Side chains at the interface of a minibinder and an ATP-cone protein

The surface covered by the binder was formed by two helical stretches of the target and the loops that followed them, and it mixed hydrophobic, aromatic and charged side chains. The target was an ATP-cone domain-containing protein from unclassified Candidatus Saccharibacteria, and the binder was a helical miniprotein of 91 residues. All structures and outcomes here were computed predictions, untested by experiment.

Target sequence: MTKTVVKRAGHSEDFDERKLYASVYASLIALRHTDQEAELVADKVVTYVKKWLEKKHEVTSRDLLHKAANVLISYNEDAAYLYQHHRSIS

Starting binder sequence: SLKEEKKKELREKGEKVKELLKKYKEERSEKTLKEIKKEFKEVADLYKEIAGAEGKEIVEAAASVLKNLDVFPDYGLGYIKPLIDIIKRKI

Backbone model:
Amino acid sequence: MTKTVVKRAGHSEDFDERKLYASVYASLIALRHTDQEAELVADKVVTYVKKWLEKKHEVTSRDLLHKAANVLISYNEDAAYLYQHHRSIS
Amino acid sequence: SLKEEKKKELREKGEKVKELLKKYKEERSEKTLKEIKKEFKEVADLYKEIAGAEGKEIVEAAASVLKNLDVFPDYGLGYIKPLIDIIKRKI
Repeated sequence: MTKTVVKRAGHSEDFDERKLYASVYASLIALRHTDQEAELVADKVVTYVKKWLEKKHEVTSRDLLHKAANVLISYNEDAAYLYQHHRSIS
Repeated sequence: SLKEEKKKELREKGEKVKELLKKYKEERSEKTLKEIKKEFKEVADLYKEIAGAEGKEIVEAAASVLKNLDVFPDYGLGYIKPLIDIIKRKI
């Protein structure tokens, strides 16, 4: 059973671990980490977030963002900050 | 001191960049985008002077963001504010 993420506008979607992976990966690449290091850390963040989700039916996108950022902090504090605070201008 | 004066200038330019980002969100003019690039580059240059070798990672990240503004401005712009926050925390 897939997990549901509730967006700020009230819409919902299924949890997409690839989207989480890509966002974490991008934050580490922005800090000029190697592809290998970024892949390793993104895999670990996704793994921890999936484990955290096992006892939940749905989460808000903000809860998901905060949990992923909190996991990422132990690997790179600046990457966690970029991940959590990146905002598209559009 | 000279270093403290550069820190003060960096903080002031950082706030200017944040104001320009708000303006760009509302207007999306190429003039405003050019101003953001100029002012953010000055923030990064000041940080390089202040931090020296210890600032290399962040300075290179800022340079990469500036290049992205030339090709994919909406993508690059999203990193500017949090990078300024990080820089201000480190000085």

One stretch of the target presented Ala30 and Leu31, followed by Arg32 and His33. The other presented Asp78, Tyr81, Leu82 and His85, followed by a tail running from His86 to Ser90. The binder's fourth helix made most of the contacts, helped by its first and third. Each round made substitutions in the incumbent, the best binder so far, and was judged against it.

Round 1 introduced Arg28Leu + Lys90Arg. The binder's Arg28, in a loop, had grazed target Ile89 and Ser90, while its Lys90, on helix 4, had formed a salt bridge with target Asp78. The variant was expected to be a weaker binder. It had no reliable pose, so neither substitution could be singled out, although arginine preserved the charge at position 90.

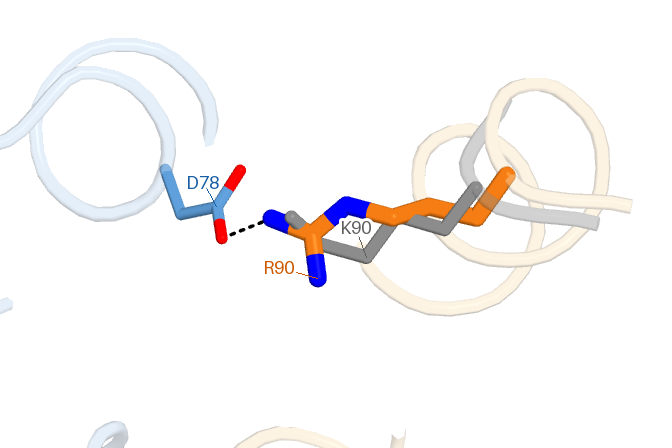
Lys90Arg beside target Asp78, with the old side chain gray, the new one orange and target residues blue. These views use one predicted model apiece and draw its polar contacts as dashes; only those that persist from model to model count as bonds in the text.

Round 2 combined Lys34Glu + Glu57Gln + Ser64Asn. Lys34 had made no steady contact. On helix 3, Glu57 had rested against target Leu31, near the likewise negative Asp78, and Ser64 had brushed target Arg32. The modelled interface improved greatly, and this design became the incumbent. Gln57 hydrogen-bonded to the target's Leu31 backbone and His33, Asn64 lay against target Arg32, and Glu34 stayed uninvolved. Replacing an acid with an amide plausibly relieved repulsion and supplied a hydrogen-bond donor, but the gain belonged to the set as a whole.

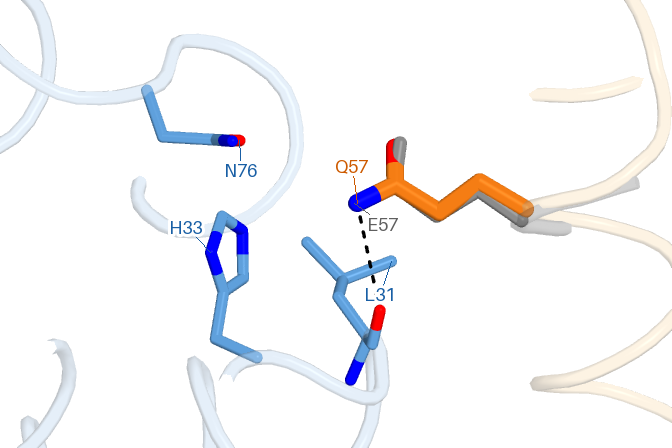
Glu57Gln with target Leu31, His33 and Asn76.

Round 3 tried Glu60Asp + Leu83Gln. Glu60 had only skimmed target Arg32, whereas Leu83 had pressed against target Leu82. The result was expected to be a much weaker binder, and no dependable pose emerged. A polar amide might have suited that hydrophobic contact poorly, though the shorter acid could also have contributed.

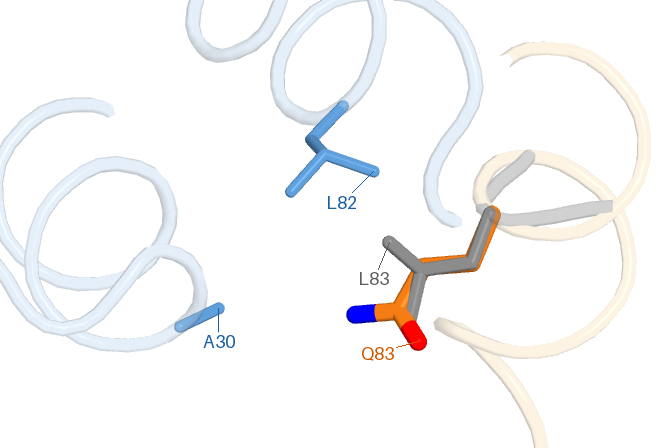
Leu83Gln overlaid on the earlier design's pose, with target Ala30 and Leu82.

In round 4, Tyr79Ala replaced a helix 4 ring that had lain across target Ala30, Leu82 and His86. The modelled interface deteriorated. Alanine scarcely reached target Leu82 and His86, and the binder's Leu83 and Ile86 also lost hold of Leu82. Binder Tyr75 gained packing and a backbone hydrogen bond with target His86, but these apparently did not make up for the missing ring.

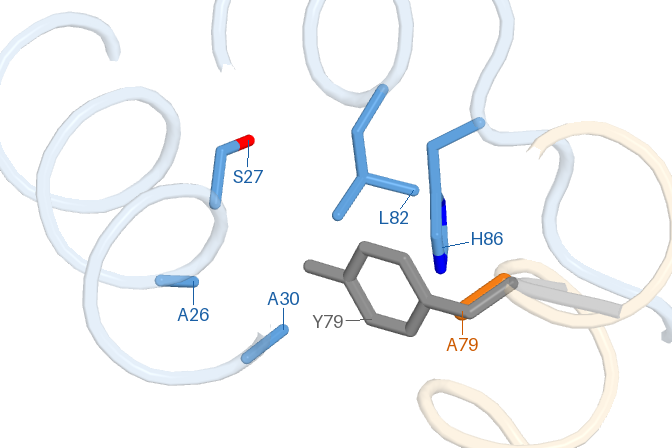
Tyr79Ala among target Ala30, Leu82 and His86.

Round 5 changed the same tyrosine through Tyr79Arg, and the modelled interface deteriorated sharply. Arginine still reached target Ala30, Leu82 and His86. Elsewhere, however, Gln57 lost its bond to target His33, Ala61 left target Leu31, and Ile86 left target Leu82. Reach alone seemed insufficient: this largely nonpolar patch probably suited a neutral ring better than a flexible, charged chain.

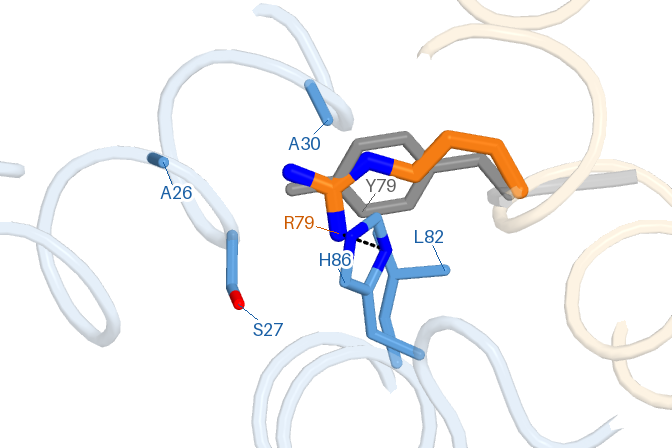
Tyr79Arg among target Ala30, Leu82 and His86.

Round 6 made Ala61Ile on helix 3, where the alanine's methyl group had sat against target Leu31. This design was expected to be a far weaker binder. It could not be placed with confidence, perhaps because a branched side chain needed more room than the close approach to the target allowed.

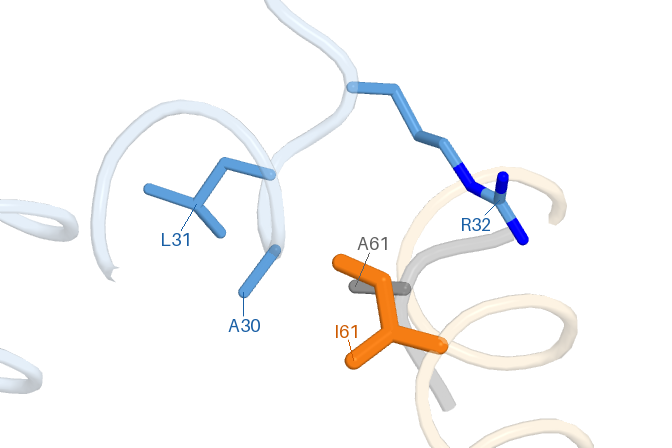
Ala61Ile near target Ala30, Leu31 and Arg32.

Round 7 paired Tyr24Trp + Ile86Tyr. Tyr24, on helix 1, had touched target Ile89, and Ile86, on helix 4, had nestled against target Asp78, Tyr81 and Leu82. The modelled interface deteriorated severely, leaving no trustworthy pose. Both replacements were larger, so crowding at either site was a possible cause.

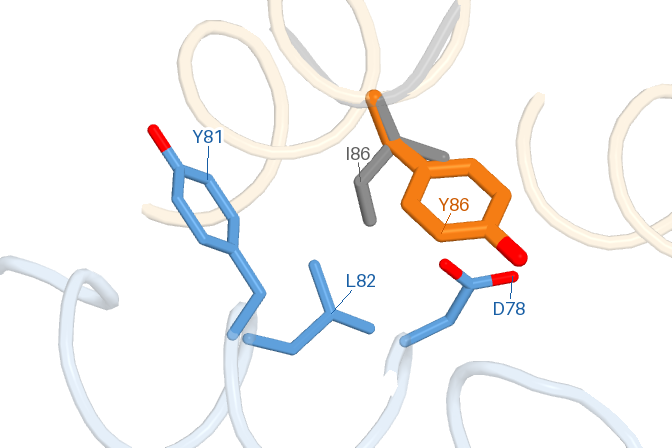
Ile86Tyr overlaid on the earlier design's pose, with target Asp78, Tyr81 and Leu82.

Round 8 brought Ala61Ser + Tyr79Val, altering the methyl against target Leu31 and the ring over target Ala30, Leu82 and His86. A much weaker binder was expected, and the pose was again uncertain. Serine put a hydroxyl at a close nonpolar contact, and valine lacked the ring's breadth; either or both could have mattered.

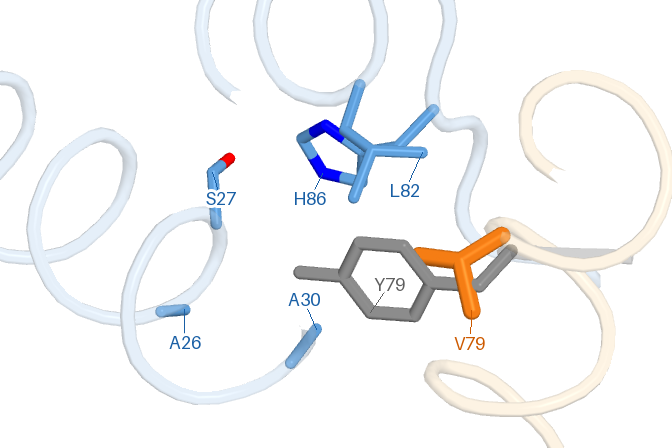
Tyr79Val among target Ala30, Leu82 and His86.

Round 9 applied Tyr24Glu + Arg28Leu + Lys90Arg. Tyr24 had leaned on target Ile89, Arg28 had grazed Ile89 and Ser90, and Lys90 had paired with target Asp78. The modelled interface deteriorated greatly. Arg90 kept the salt bridge, but neither Glu24 nor Leu28 held a steady contact, and binder Leu77 lost target Ile89. This suggested trouble around the target's tail, without isolating one substitution.

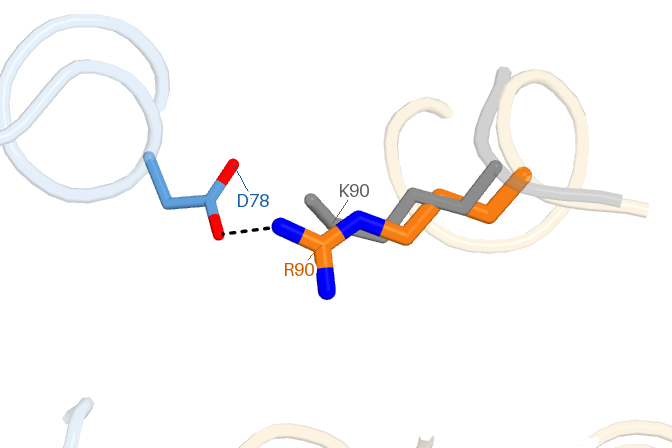
Lys90Arg beside target Asp78.

Round 10 tested Arg28Lys, at the loop residue that lightly touched target Ile89 and Ser90. The modelled interface was about as good as before, and the incumbent stayed. Lysine made no lasting contact, and Tyr24 slipped off target Ile89, so those particular contacts seemed to contribute little.

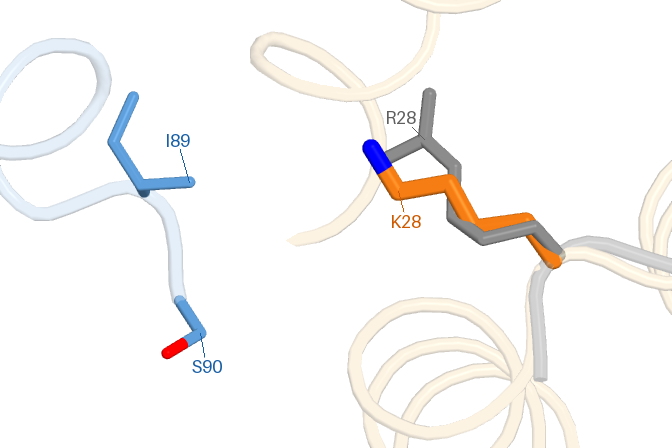
Arg28Lys near target Ile89 and Ser90.

Round 11 reversed a charge on helix 4 with Lys81Glu, where the lysine had no steady target partner. The variant was expected to be a stronger binder and took over as incumbent. Glu81 had no partner either, but Asn64 gained a hydrogen bond to target Arg32, and Asp74 gained backbone hydrogen bonds with target Ser88 and Ile89. The effect was presumably indirect, perhaps through electrostatics or the positioning of helix 4.

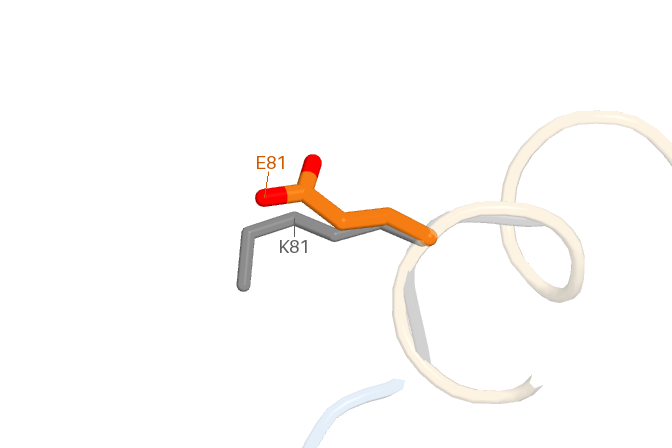
Lys81Glu, with no target residue close enough to draw.

Round 12 made Glu54Lys at a helix 3 position without regular target contact. Predicted binding was essentially unchanged, and the substitution was not kept. Lys54 also stayed clear of the target. Gln57 lost its hydrogen bond to target His33, which suggested that this bond was dispensable here.

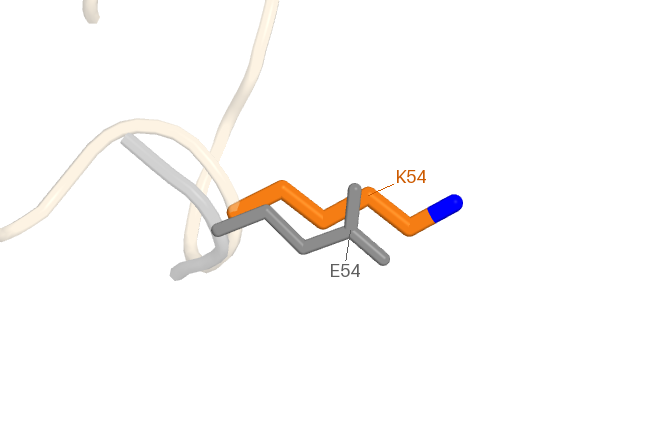
Glu54Lys, with no target residue near enough to show.

Round 13 joined Arg28Glu + Asp74Lys. Arg28 had brushed target Ile89 and Ser90, while Asp74, on helix 4, had touched Ile89 and made backbone hydrogen bonds with target Ser88 and Ile89. The modelled interface neither improved nor deteriorated appreciably, so the incumbent remained. Glu28 grazed Ser90, and Lys74 lost the Ser88 bond but kept its packing and backbone pairing with Ile89. A bond between backbones needs no particular side chain, which might explain the tolerance.

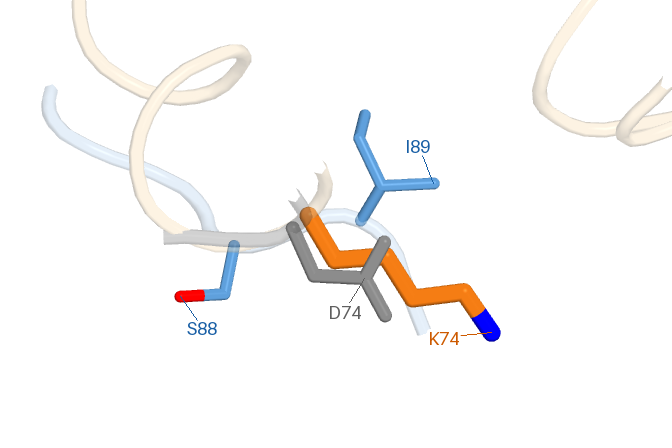
Asp74Lys beside target Ser88 and Ile89.

Round 14 introduced Leu2Glu + Lys31Glu + Asp70Glu, on binder helices 1, 2 and 3 respectively. None of the original residues had steadily touched the target. The design was expected to bind about as well as the incumbent and was set aside. The glutamates also made no stable contacts, so extra negative charge away from the interface appeared to offer no general benefit.

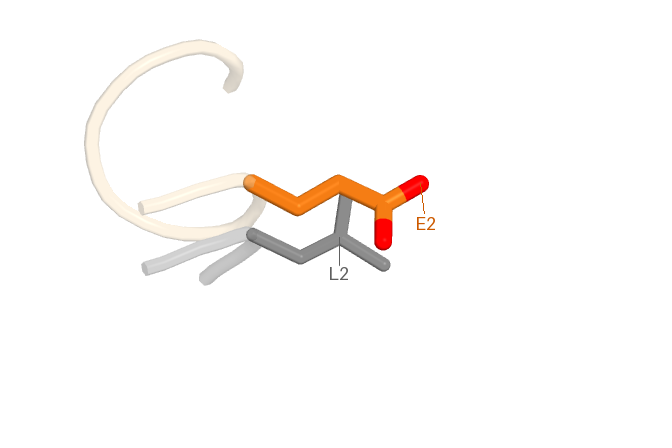
Leu2Glu, with no target residue within drawing range.

Round 15 combined Glu60Asp + Pro82Trp. Glu60 had skimmed target Arg32, and the binder's Pro82 had been tucked against target Tyr81, Leu82 and His85. The modelled interface deteriorated drastically, with no credible pose. Tryptophan was plausibly too bulky for the space that proline occupied. However, Glu60Asp had also appeared in round 3 and was never tested alone, so it could have contributed to both losses.

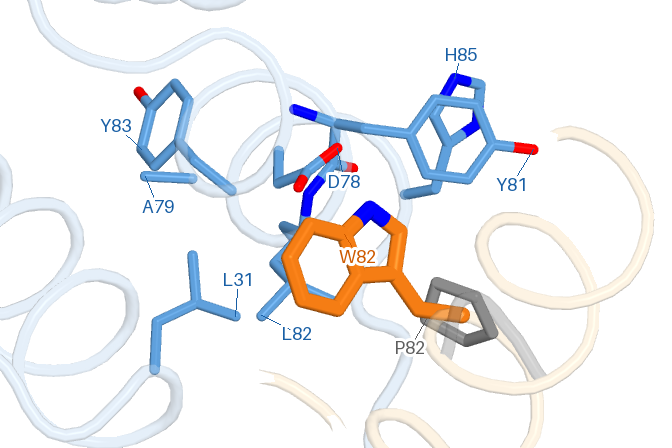
Pro82Trp overlaid on the earlier design's pose, with target residues including Tyr81, Leu82 and His85.

Round 16 tried Glu54Lys + Gly76Ala, on helices 3 and 4, where neither old residue had a steady target contact. The modelled interface improved, making this the new incumbent. Neither replacement engaged the target, and Asn64 lost its hydrogen bond to target Arg32, so contacts did not explain the gain. Since Glu54Lys alone had been neutral in the same design, the evidence pointed to Gly76Ala, alone or in combination. Alanine favors helices more than glycine does and might have steadied the main binding helix.

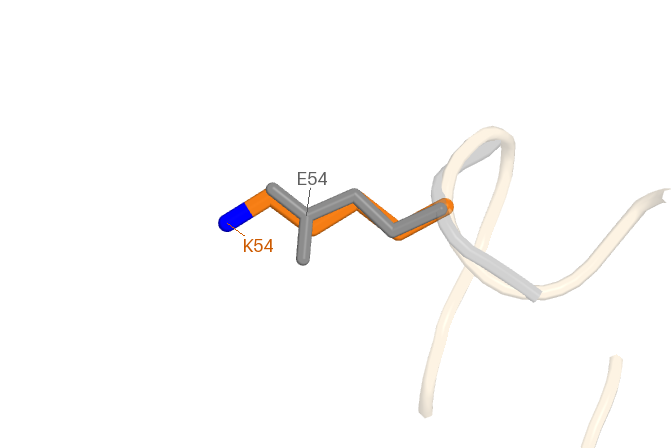
Glu54Lys, with no target residue close enough to appear.

Round 17 made Lys25Phe + Glu60Phe. Lys25, on helix 1, had rested on target Ile89, and Glu60 had just reached target Arg32. The variant was expected to be a far weaker binder. Phe25 contacted target Arg87 and Ile89, while Phe60 only grazed Arg32. Hydrogen bonds from Gln57 to target His33 and from Asp74 to target Ser88 disappeared. The rings might have disturbed these polar edges, or the acid near Arg32 might have mattered more than its light contact implied.

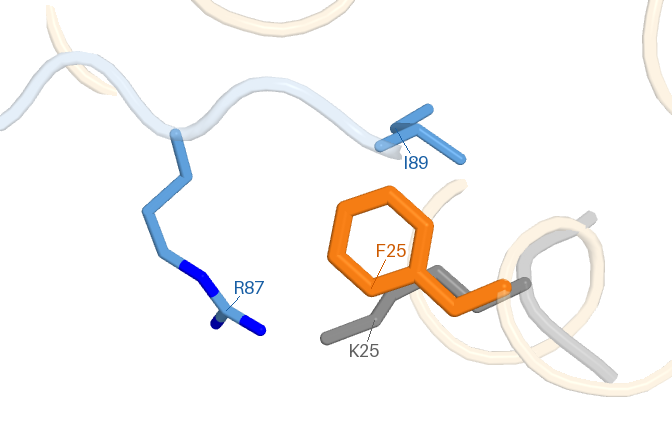
Lys25Phe beside target Arg87 and Ile89.

Round 18 paired Tyr75Phe + Leu77Tyr on helix 4. Tyr75 had lain against target His86 and shared a backbone hydrogen bond with it, and Leu77 had touched target Ile89. Predicted binding hardly changed, and the incumbent stood. Both replacements kept those contacts, and Phe75 also reached target Ala26. Binder Tyr79 gained contact with target Ser27 and Asp74 bonded to target Ser90, while Arg28 lost a hydrogen bond to the Ser90 backbone. The gains and the loss might have offset each other.

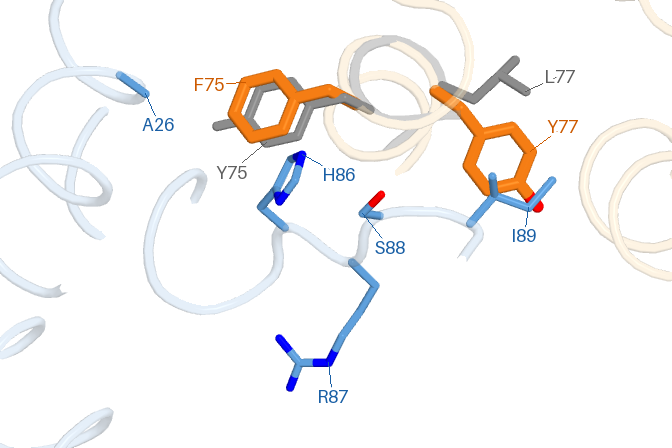
Tyr75Phe + Leu77Tyr near target Ala26, His86 and Ile89.

The best design overall came from round 16 and carried Lys34Glu + Glu54Lys + Glu57Gln + Ser64Asn + Gly76Ala + Lys81Glu. It had a confidently modelled interface and was expected to be a much stronger binder than the starting design.

Final binder sequence: SLKEEKKKELREKGEKVKELLKKYKEERSEKTLEEIKKEFKEVADLYKEIAGAKGKQIVEAAANVLKNLDVFPDYALGYIEPLIDIIKRKI

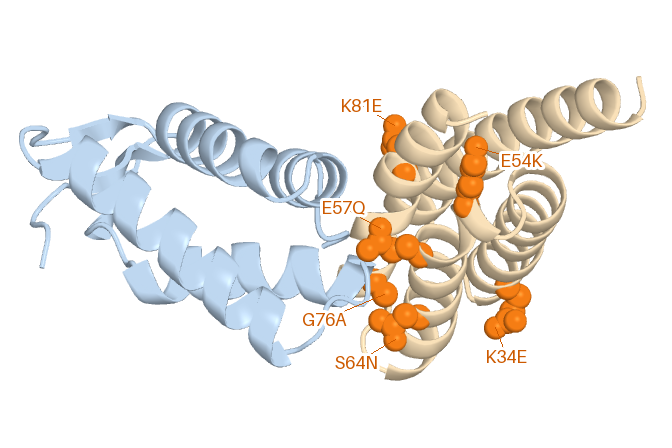
The whole final complex, with the target pale blue, the binder pale orange and side chains that differ from the start as orange spheres.

The predictions favored a binder that kept a close, largely nonpolar fit over target Ala30, Leu31, Tyr81 and Leu82. The clearest preferences were for tyrosine at binder position 79 and a small alanine at 61. Binder Pro82, Leu83 and Ile86 completed this core, although their replacements were tested only in combinations. Beside it, binder Asp85 hydrogen-bonded to target Tyr81, and a positive side chain at 90 paired with target Asp78.

At the rim, the favored design offered neutral amides at binder positions 57 and 64 to the target's Leu31 to His33 segment. It held the target's tail through backbone bonds at binder positions 74 and 75, with Tyr24, Lys25 and Leu77 around target Ile89. Glutamate at 81 and probably alanine at 76 helped without steady contact. The predictions argued against shrinking or charging Tyr79 and against enlarging Ala61. Less certainly, they also argued against adding bulk or polarity elsewhere in the core, replacing Glu60, or placing an acid near target Asp78.